Designing a minibinder for a Streptosporangiales PIN domain protein

The target is a PIN domain-containing protein from Streptosporangiales.

Target sequence: MITGHVFDSTALLDLATGKTIYVRARLRASIAQHATIVIPATALARAWQLVPDHGRAVLERLPGMQVVHVDDLDDVIAQQTGLLVTTIPNLGMDAAQAAWSARWRRWPLITAEPDVYKSVPGVRVEQIP

Starting binder sequence: SEQEEEDDKKIKEIVKEVIEVLEEAYKSGDPDYEKLDKVIEKAIKKIEKLKDKNPDMKELLLIDLGGWRSYPLSTLIESLKEYLE

Backbone model:
Amino acid sequence: MITGHVFDSTALLDLATGKTIYVRARLRASIAQHATIVIPATALARAWQLVPDHGRAVLERLPGMQVVHVDDLDDVIAQQTGLLVTTIPNLGMDAAQAAWSARWRRWPLITAEPDVYKSVPGVRVEQIP
Amino acid sequence: SEQEEEDDKKIKEIVKEVIEVLEEAYKSGDPDYEKLDKVIEKAIKKIEKLKDKNPDMKELLLIDLGGWRSYPLSTLIESLKEYLE
């Protein structure tokens, strides 16, 4: 059984800025256990939109790591993500892709904003403290 | 490989030197952030050229070094010490 976690944009920003040590500790554990970190492309885009200059190097390095997989926004994912947004008001596109990525894998979604996902069926969140 | 073992030792020596500079800055109570920035930038450039047995652990080390301004110095020091273990 392959285990992993999904990072949303808030998790990426936490790692990039060092706001907490939680996401960094999860990444270290994933490296040690050969577990996968999934980054949805739209979450990565939003992280790039918001990251301060001093955090950019982190976002540049993450996609090249062996434990990291970036989920593309292809035709199928775009449909599923778009449909999810129609059913849950105010869910951003990045959060919707993150929820879909985590739900179909049955992997936890690492986030600083757990309330964003509380109306999304089938998503297990792990809150960044 | 023998080259990876040699490079791993070099990386650890560089990390030890950075830790010493950070500990001195932390104990001083008035860190010279411009000096720290130069020391850390030099360390990053040296480490990037070296191979590590675990490439993802090297990338994590480079993430910690690159984001050093985001961490309390004591937290950064502890993270770097973990790499030496």
């Amino acid at each position: 059984m392959i285990t992993g976690h999904v990072f949303d944009s808030t998790a990426l920003l936490d790692l990039a800025t060092g706001k907490t040590i939680y996401v960094r500790a999860r990444l270290r554990a994933s490296i040690a256990q050969h577990a996968t970190i999934v980054i949805p492309a739209t979450a990565l885009a939003r992280a790039w939109q918001l990251v301060p200059d001093h955090g950019r190097a982190v976002l540049e390095r993450l996609p090249g790591m062996q434990v990291v997989h970036v989920d593309d926004l292809d035709d199928v994912i775009a449909q599923q993500t778009g449909l999810l947004v129609t059913t849950i008001p105010n869910l951003g596109m990045d959060a919707a892709q993150a929820a879909w990525s985590a739900r179909w894998r049955r992997w936890p979604l690492i986030t600083a904003e757990p309330d964003v996902y509380k109306s999304v069926p089938g998503v297990r969140v792990e809150q960044i403290p | 490989s023998e080259q990876e073992e040699e490079d791993d030792k070099k990386i650890k020596e560089i990390v030890k030197e950075v830790i010493e500079v950070l500990e001195e800055a932390y104990k001083s109570g008035d860190p010279d952030y411009e000096k720290l920035d130069k020391v850390i930038e030099k360390a990053i450039k040296k480490i990037e050229k070296l191979k590590d047995k675990n490439p993802d652990m090297k990338e994590l080390l480079l993430i910690d070094l690159g984001g050093w301004r985001s961490y309390p110095l004591s937290t950064l020091i502890e993270s770097l010490k973990e790499y030496l273990e």

All structures and shifts in binding described here are computed predictions, and none has been checked by experiment.

1. What does P55A do to the starting design, our first parent? Binder Pro55, in helix 3, only grazes target Gln66. By the model, the variant is about as likely to bind as the parent, so the replacement is not kept. Ala55 grazes the same residue, and binder Glu82 gains a backbone hydrogen bond with target Arg28. The proline ring seems to offer little here that alanine cannot.

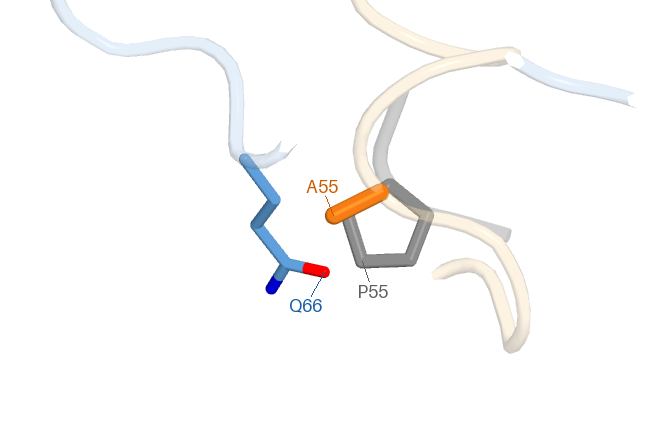
P55A beside target Gln66, with the old side chain in gray, the new one in orange and the target in blue. The close-ups each come from a single predicted structure, whose polar contacts are dashed; the text goes by what most predictions agree on, which may be fewer bonds.

2. What follows from reversing a charge in helix 2 with K35E? Binder Lys35 has no lasting contact with the target. The predicted chance of binding hardly moves, and the parent stays. Glu35 is also out of contact, which may be why the charge matters little. Elsewhere, binder Ser70 loses its packing against target Thr17 and its hydrogen bond to target His54, at no apparent cost.

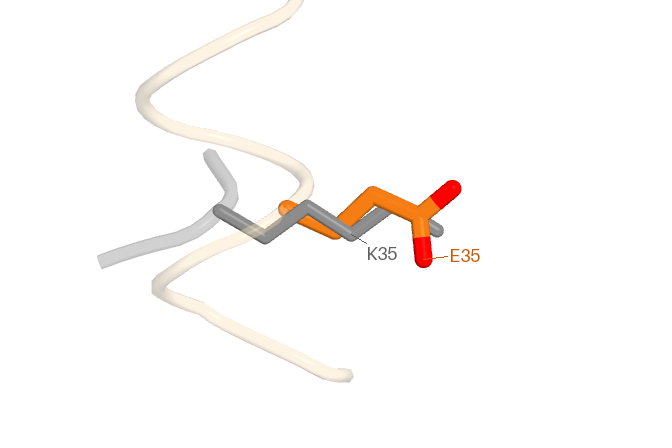
K35E, with no target residue near enough to draw.

3. How does the same reversal fare in helix 1, as K27E? Binder Lys27 also makes no persistent contact with the target. This variant is more likely to bind, by the model, and becomes the parent. Glu27 finds no target partner, so the contacts do not explain the gain. Extra negative charge might suit an arginine-rich site, but K35E shifts the charge equally without benefit.

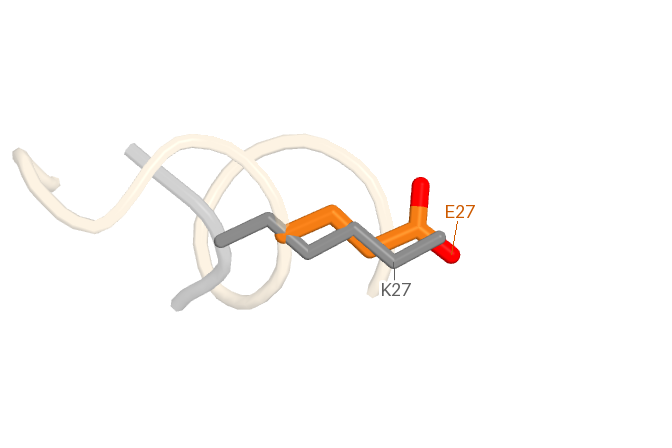
K27E, with no target residue close enough to show.

4. What happens when L62N puts a polar side chain into helix 3? Binder Leu62 rests against target Arg61. The model makes binding far less likely, and leucine is retained. The variant cannot be placed reliably on the target, so its contacts are unknown. Arginine has a hydrocarbon stretch below its charged tip, and a short amide probably covers that stretch poorly. Asparagine also tends to weaken helices.

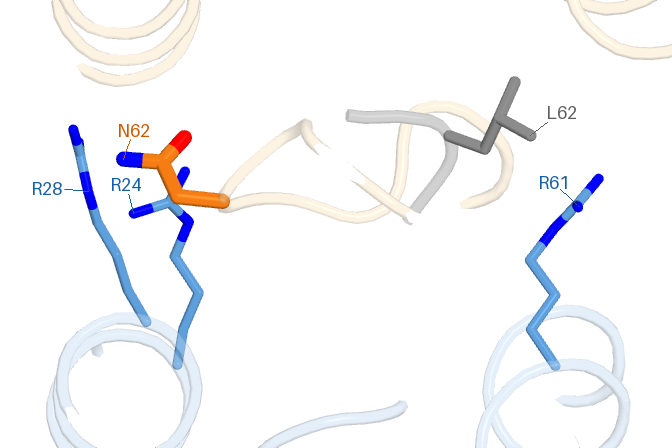
L62N overlaid on the parent's pose, with target Arg24, Arg28 and Arg61.

5. What about an aromatic ring at that position, with L62F? The contact at stake is again that of binder Leu62 with target Arg61. Predicted binding is about as likely as before, and the parent is unchanged. Phe62 lies against Arg61 as leucine does, while binder Thr75 picks up a contact with target Ile21. Together, the two trials suggest that this position needs nonpolar bulk but allows some freedom of shape.

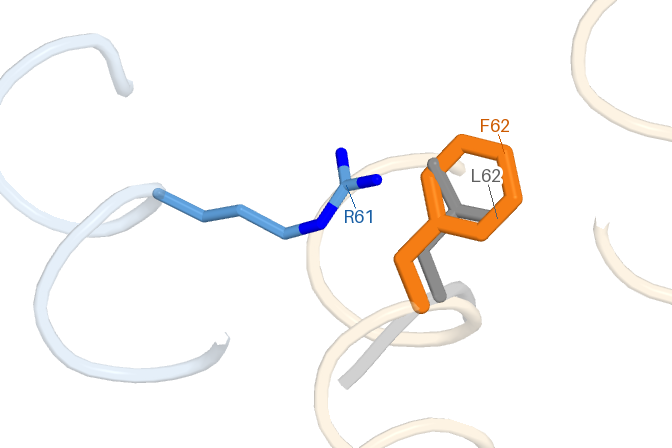
L62F next to target Arg61.

6. What is the effect of neutralizing three acids with E48L+E59F+D64N? Binder Glu48 in helix 2 and Glu59 in helix 3 form salt bridges with target Arg61, and binder Asp64 in helix 3 forms one with target Arg24. The variant is far less likely to bind in the model and is set aside. No dependable arrangement of the complex emerges. Losing the charge pairs is a plausible cause, though the trial cannot divide the blame among the replacements.

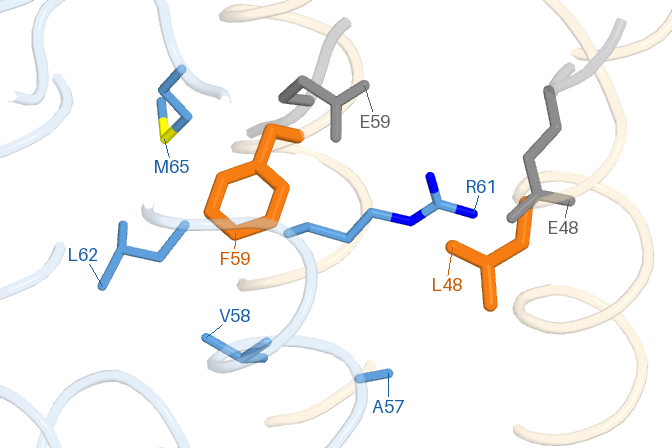
E48L+E59F, with target Ala57, Val58, Arg61, Leu62 and Met65.

7. Does turning an acid into a base with E13K matter? Binder Glu13, in helix 1, has no regular partner on the target. The model puts the variant roughly level with the parent, which stays in place. Lys13 has no partner either. Since this replacement makes the binder more positive without a clear penalty, overall charge seems a poor guide on its own.

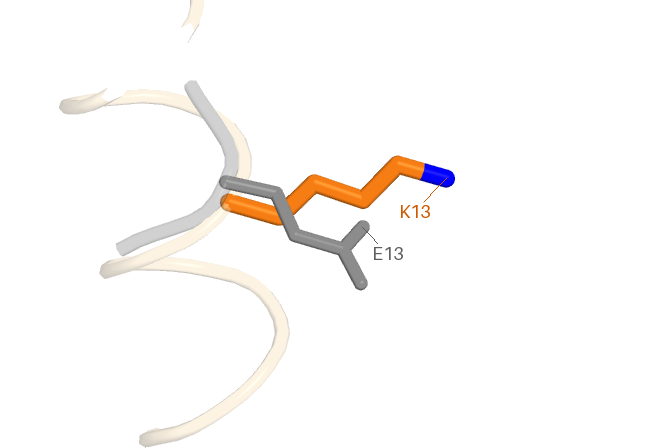
E13K, with no target residue within drawing range.

8. What comes of shortening a helix 1 side chain with E24A? Binder Glu24 holds no stable contact with the target. The computed likelihood of binding is essentially unchanged, and the replacement is not carried forward. Ala24 likewise stays off the target. An acid that pairs with nothing across the interface appears dispensable here.

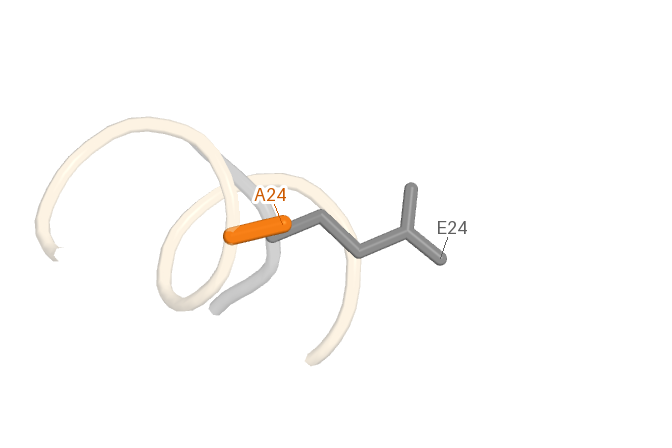
E24A, with no target residue near enough to appear.

9. How does a large ring compare with an acid in E48W? Binder Glu48 reaches from helix 2 to form a salt bridge with target Arg61. Binding becomes less likely, by the model, so glutamate stays. Trp48 only brushes Arg61. Tryptophan can stack against arginine, but here it apparently gives up the charge pair without making a close contact in return.

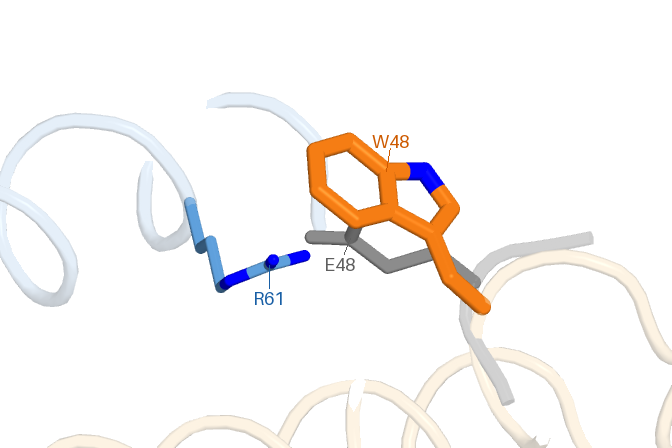
E48W beside target Arg61.

10. What does exchanging an acid for a longer amide do in D64Q? Binder Asp64, in helix 3, is salt-bridged to target Arg24. The model finds this variant less likely to bind, and the parent stands. Gln64 still lies against Arg24, but a neutral side chain cannot form the salt bridge. This suggests that the negative charge contributes something that contact alone does not.

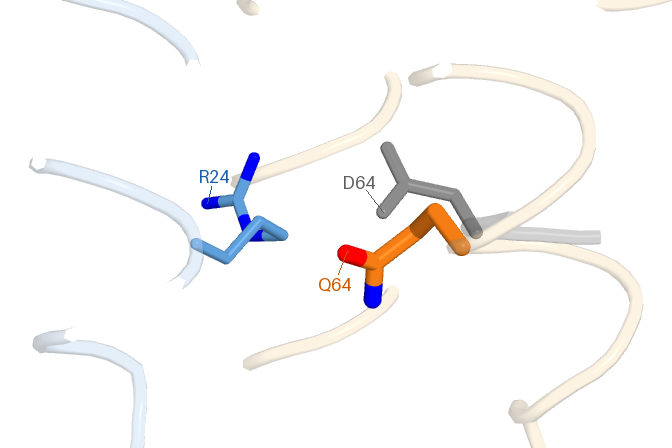
D64Q beside target Arg24.

11. How does helix 3 respond to D56P+L60F+I63Q? Binder Asp56 sits against target Ile31, Met65, Gln66 and Val67, and hydrogen-bonds to the backbone of Gln66 and Val67. Binder Leu60 meets target Arg24, Arg28 and Ile31, while binder Ile63 meets target Val58 and Arg61. The predicted chance of binding falls sharply, and none of the replacements is kept. There is no trustworthy complex to inspect. Proline cannot reproduce aspartate's side-chain hydrogen bonds, phenylalanine may crowd its site, and glutamine brings a polar group to a nonpolar contact. Any of these could contribute.

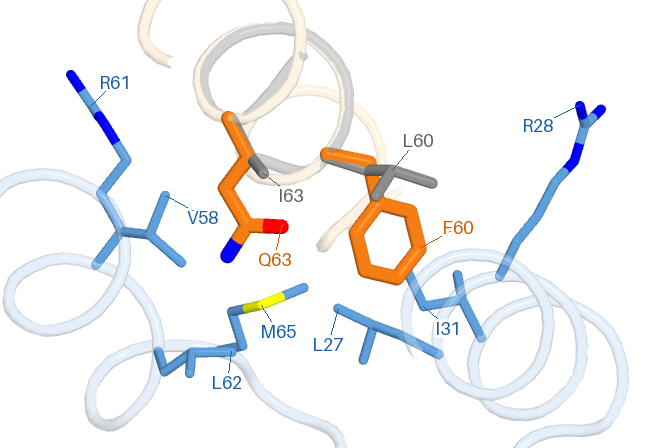
L60F+I63Q superimposed on the parent's pose, with target Leu27, Arg28, Ile31, Val58, Arg61, Leu62 and Met65.

12. What happens when S79F enlarges a side chain in helix 4? Binder Ser79 makes only glancing contact with target Arg24. By the model, the variant is far more likely to bind, and it becomes the parent, now carrying K27E+S79F. Phe79 settles against target Ile21 and Arg24. Elsewhere, binder Arg69 gains contact with target His54, and binder Ser70 hydrogen-bonds to the backbone of target Ala16. The ring probably covers nonpolar surface on the isoleucine and the arginine stalk that serine is too small to reach.

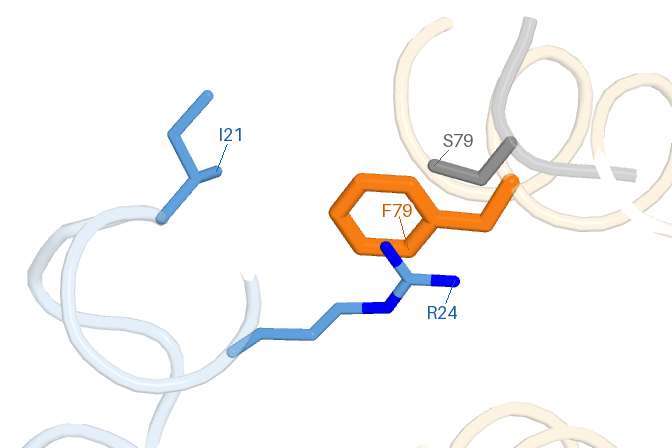
S79F with target Ile21 and Arg24.

13. Where does P55A+E59D+E82R leave the design? In helix 3 of this parent, binder Pro55 rests on target Gln66, and binder Glu59 pairs with target Arg61 while touching Met65. In helix 4, binder Glu82 forms salt bridges with target Arg24 and Arg28. Binding is computed to be far less likely, so the parent is retained. Ala55 skims Gln66, Asp59 keeps both the salt bridge and the Met65 contact, and Arg82 scarcely reaches Arg28. Binder Arg69 leaves target His54, and binder Ser70 moves its hydrogen bond from the backbone of target Ala16 to that of Thr17. E82R is the likeliest cause, since it puts a positive charge near the arginines, but it is not tested alone.

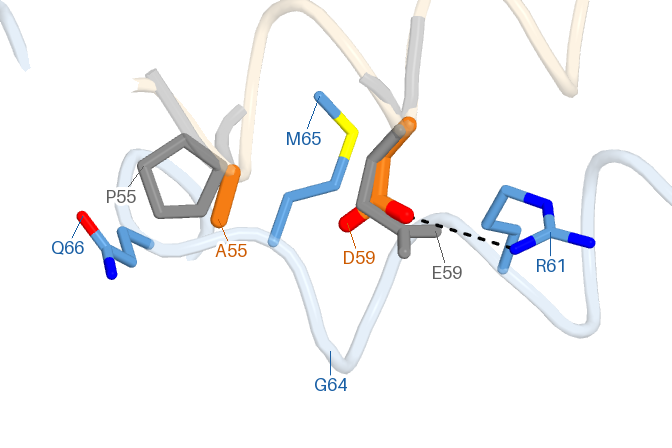
P55A+E59D, with target Arg61, Gly64, Met65 and Gln66.

14. What does L60K+D64T+G66P do within helix 3? Binder Leu60 lies against target Arg24, Arg28 and Ile31, binder Asp64 pairs with target Arg24, and binder Gly66 lightly touches target His54 and Ala57. The model rates the variant far less likely to bind, and it is dropped. Its placement is too uncertain for contacts to be read. Lysine may be repelled by the arginines, threonine lacks the charge for a salt bridge, and proline may distort the helix, but their effects cannot be separated.

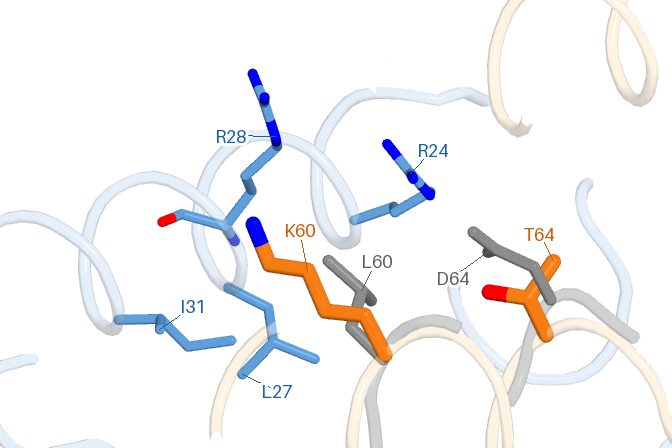
L60K+D64T overlaid on the parent's pose, with target Arg24, Leu27, Arg28 and Ile31.

15. How does D52A+G66A+Y83H compare with the parent? Binder Asp52, in a loop, and Tyr83, in helix 4, have no lasting target contacts, while binder Gly66 in helix 3 grazes target His54 and Ala57. The variant is more likely to bind, according to the model, and all three replacements pass into the new parent. Ala52 stays out of contact, Ala66 brushes target His54, Ala57 and Arg61, and His83 just reaches target Arg24. Binder Leu60 also gains contact with target Leu27. Alanine may steady the helix better than glycine does, but these small contact changes explain little, and no single replacement can take the credit.

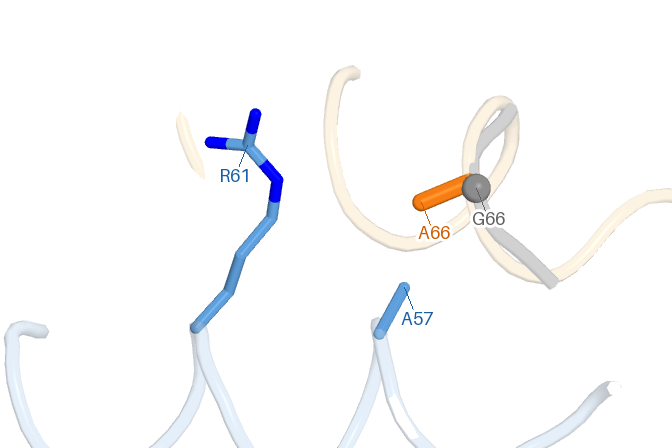
G66A with target Ala57 and Arg61.

16. What results from altering three charges with E48R+D56R+D64N? Binder Glu48 in helix 2 pairs with target Arg61, and binder Asp64 in helix 3 with target Arg24. Binder Asp56, also in helix 3, touches target Ile31 and Met65 and hydrogen-bonds to the backbone of target Gln66 and Val67. Modelled binding is far less likely, and the parent stays. The prediction yields no reliable complex. Arg48 would plausibly repel target Arg61, Arg56 may fit poorly against the target loop, and Asn64 lacks the charge to pair with Arg24, though the share of each is unknown.

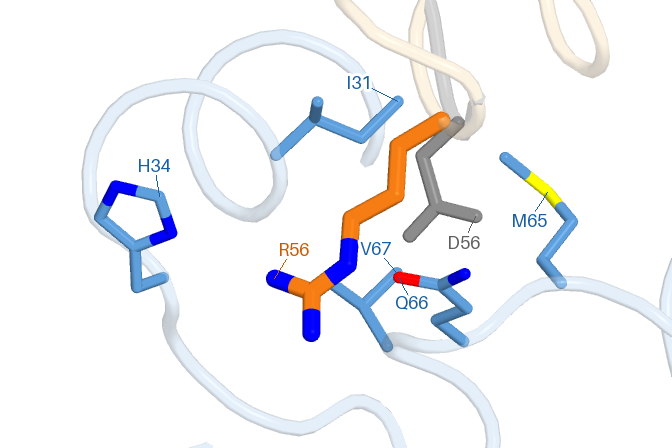
D56R superimposed on the parent's pose, with target Ile31, His34, Met65, Gln66 and Val67.

The best design overall comes from trial 15 and carries K27E+D52A+G66A+S79F+Y83H. By the model, it is far more likely to bind than the starting design, and its interface is predicted with confidence.

Final binder sequence: SEQEEEDDKKIKEIVKEVIEVLEEAYESGDPDYEKLDKVIEKAIKKIEKLKAKNPDMKELLLIDLAGWRSYPLSTLIEFLKEHLE

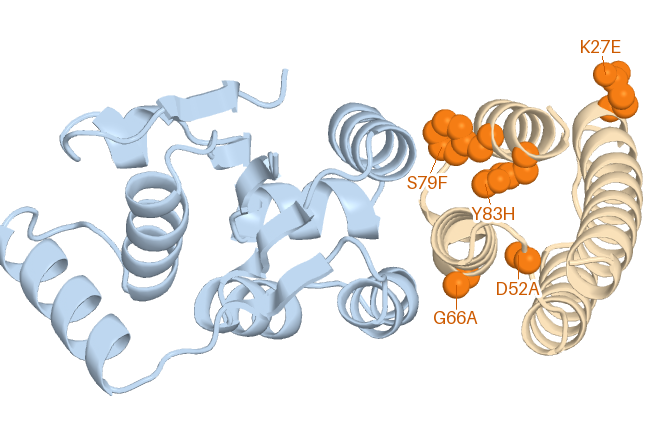
The whole final complex, with the target in pale blue, the binder in pale orange and the side chains that differ from the start as orange spheres.

The predictions favor a binder that meets this target's arginines with both negative charge and nonpolar surface. Binder Glu48 and Glu59 pair with target Arg61, binder Asp64 with target Arg24, and binder Glu82 with target Arg24 and Arg28. Single replacements support acids at positions 48 and 64, whereas the case for 59 and 82 rests on contacts and combined trials. The same caution applies to binder Asp56, which holds the backbone of the target loop at Gln66 and Val67.

Among these charges, binder Met57, Leu60 and Ile63 supply nonpolar packing against the target's helices, and binder position 62 does about equally well with leucine or phenylalanine. Phenylalanine at binder position 79, against target Ile21 and Arg24, gives the largest predicted gain. Binder Arg69, Ser70 and Tyr71 extend the interface to target His54, Ala16, Thr17 and Gly18, though no trial varies them.

The predictions argue against neutralizing or reversing the paired acids and against a small polar residue at binder position 62. Less directly, they discourage polar side chains at 60 and 63 and new prolines in helix 3. Positions away from the target mostly tolerate the replacements tried, with binder Glu27 preferred for a reason the contacts do not reveal.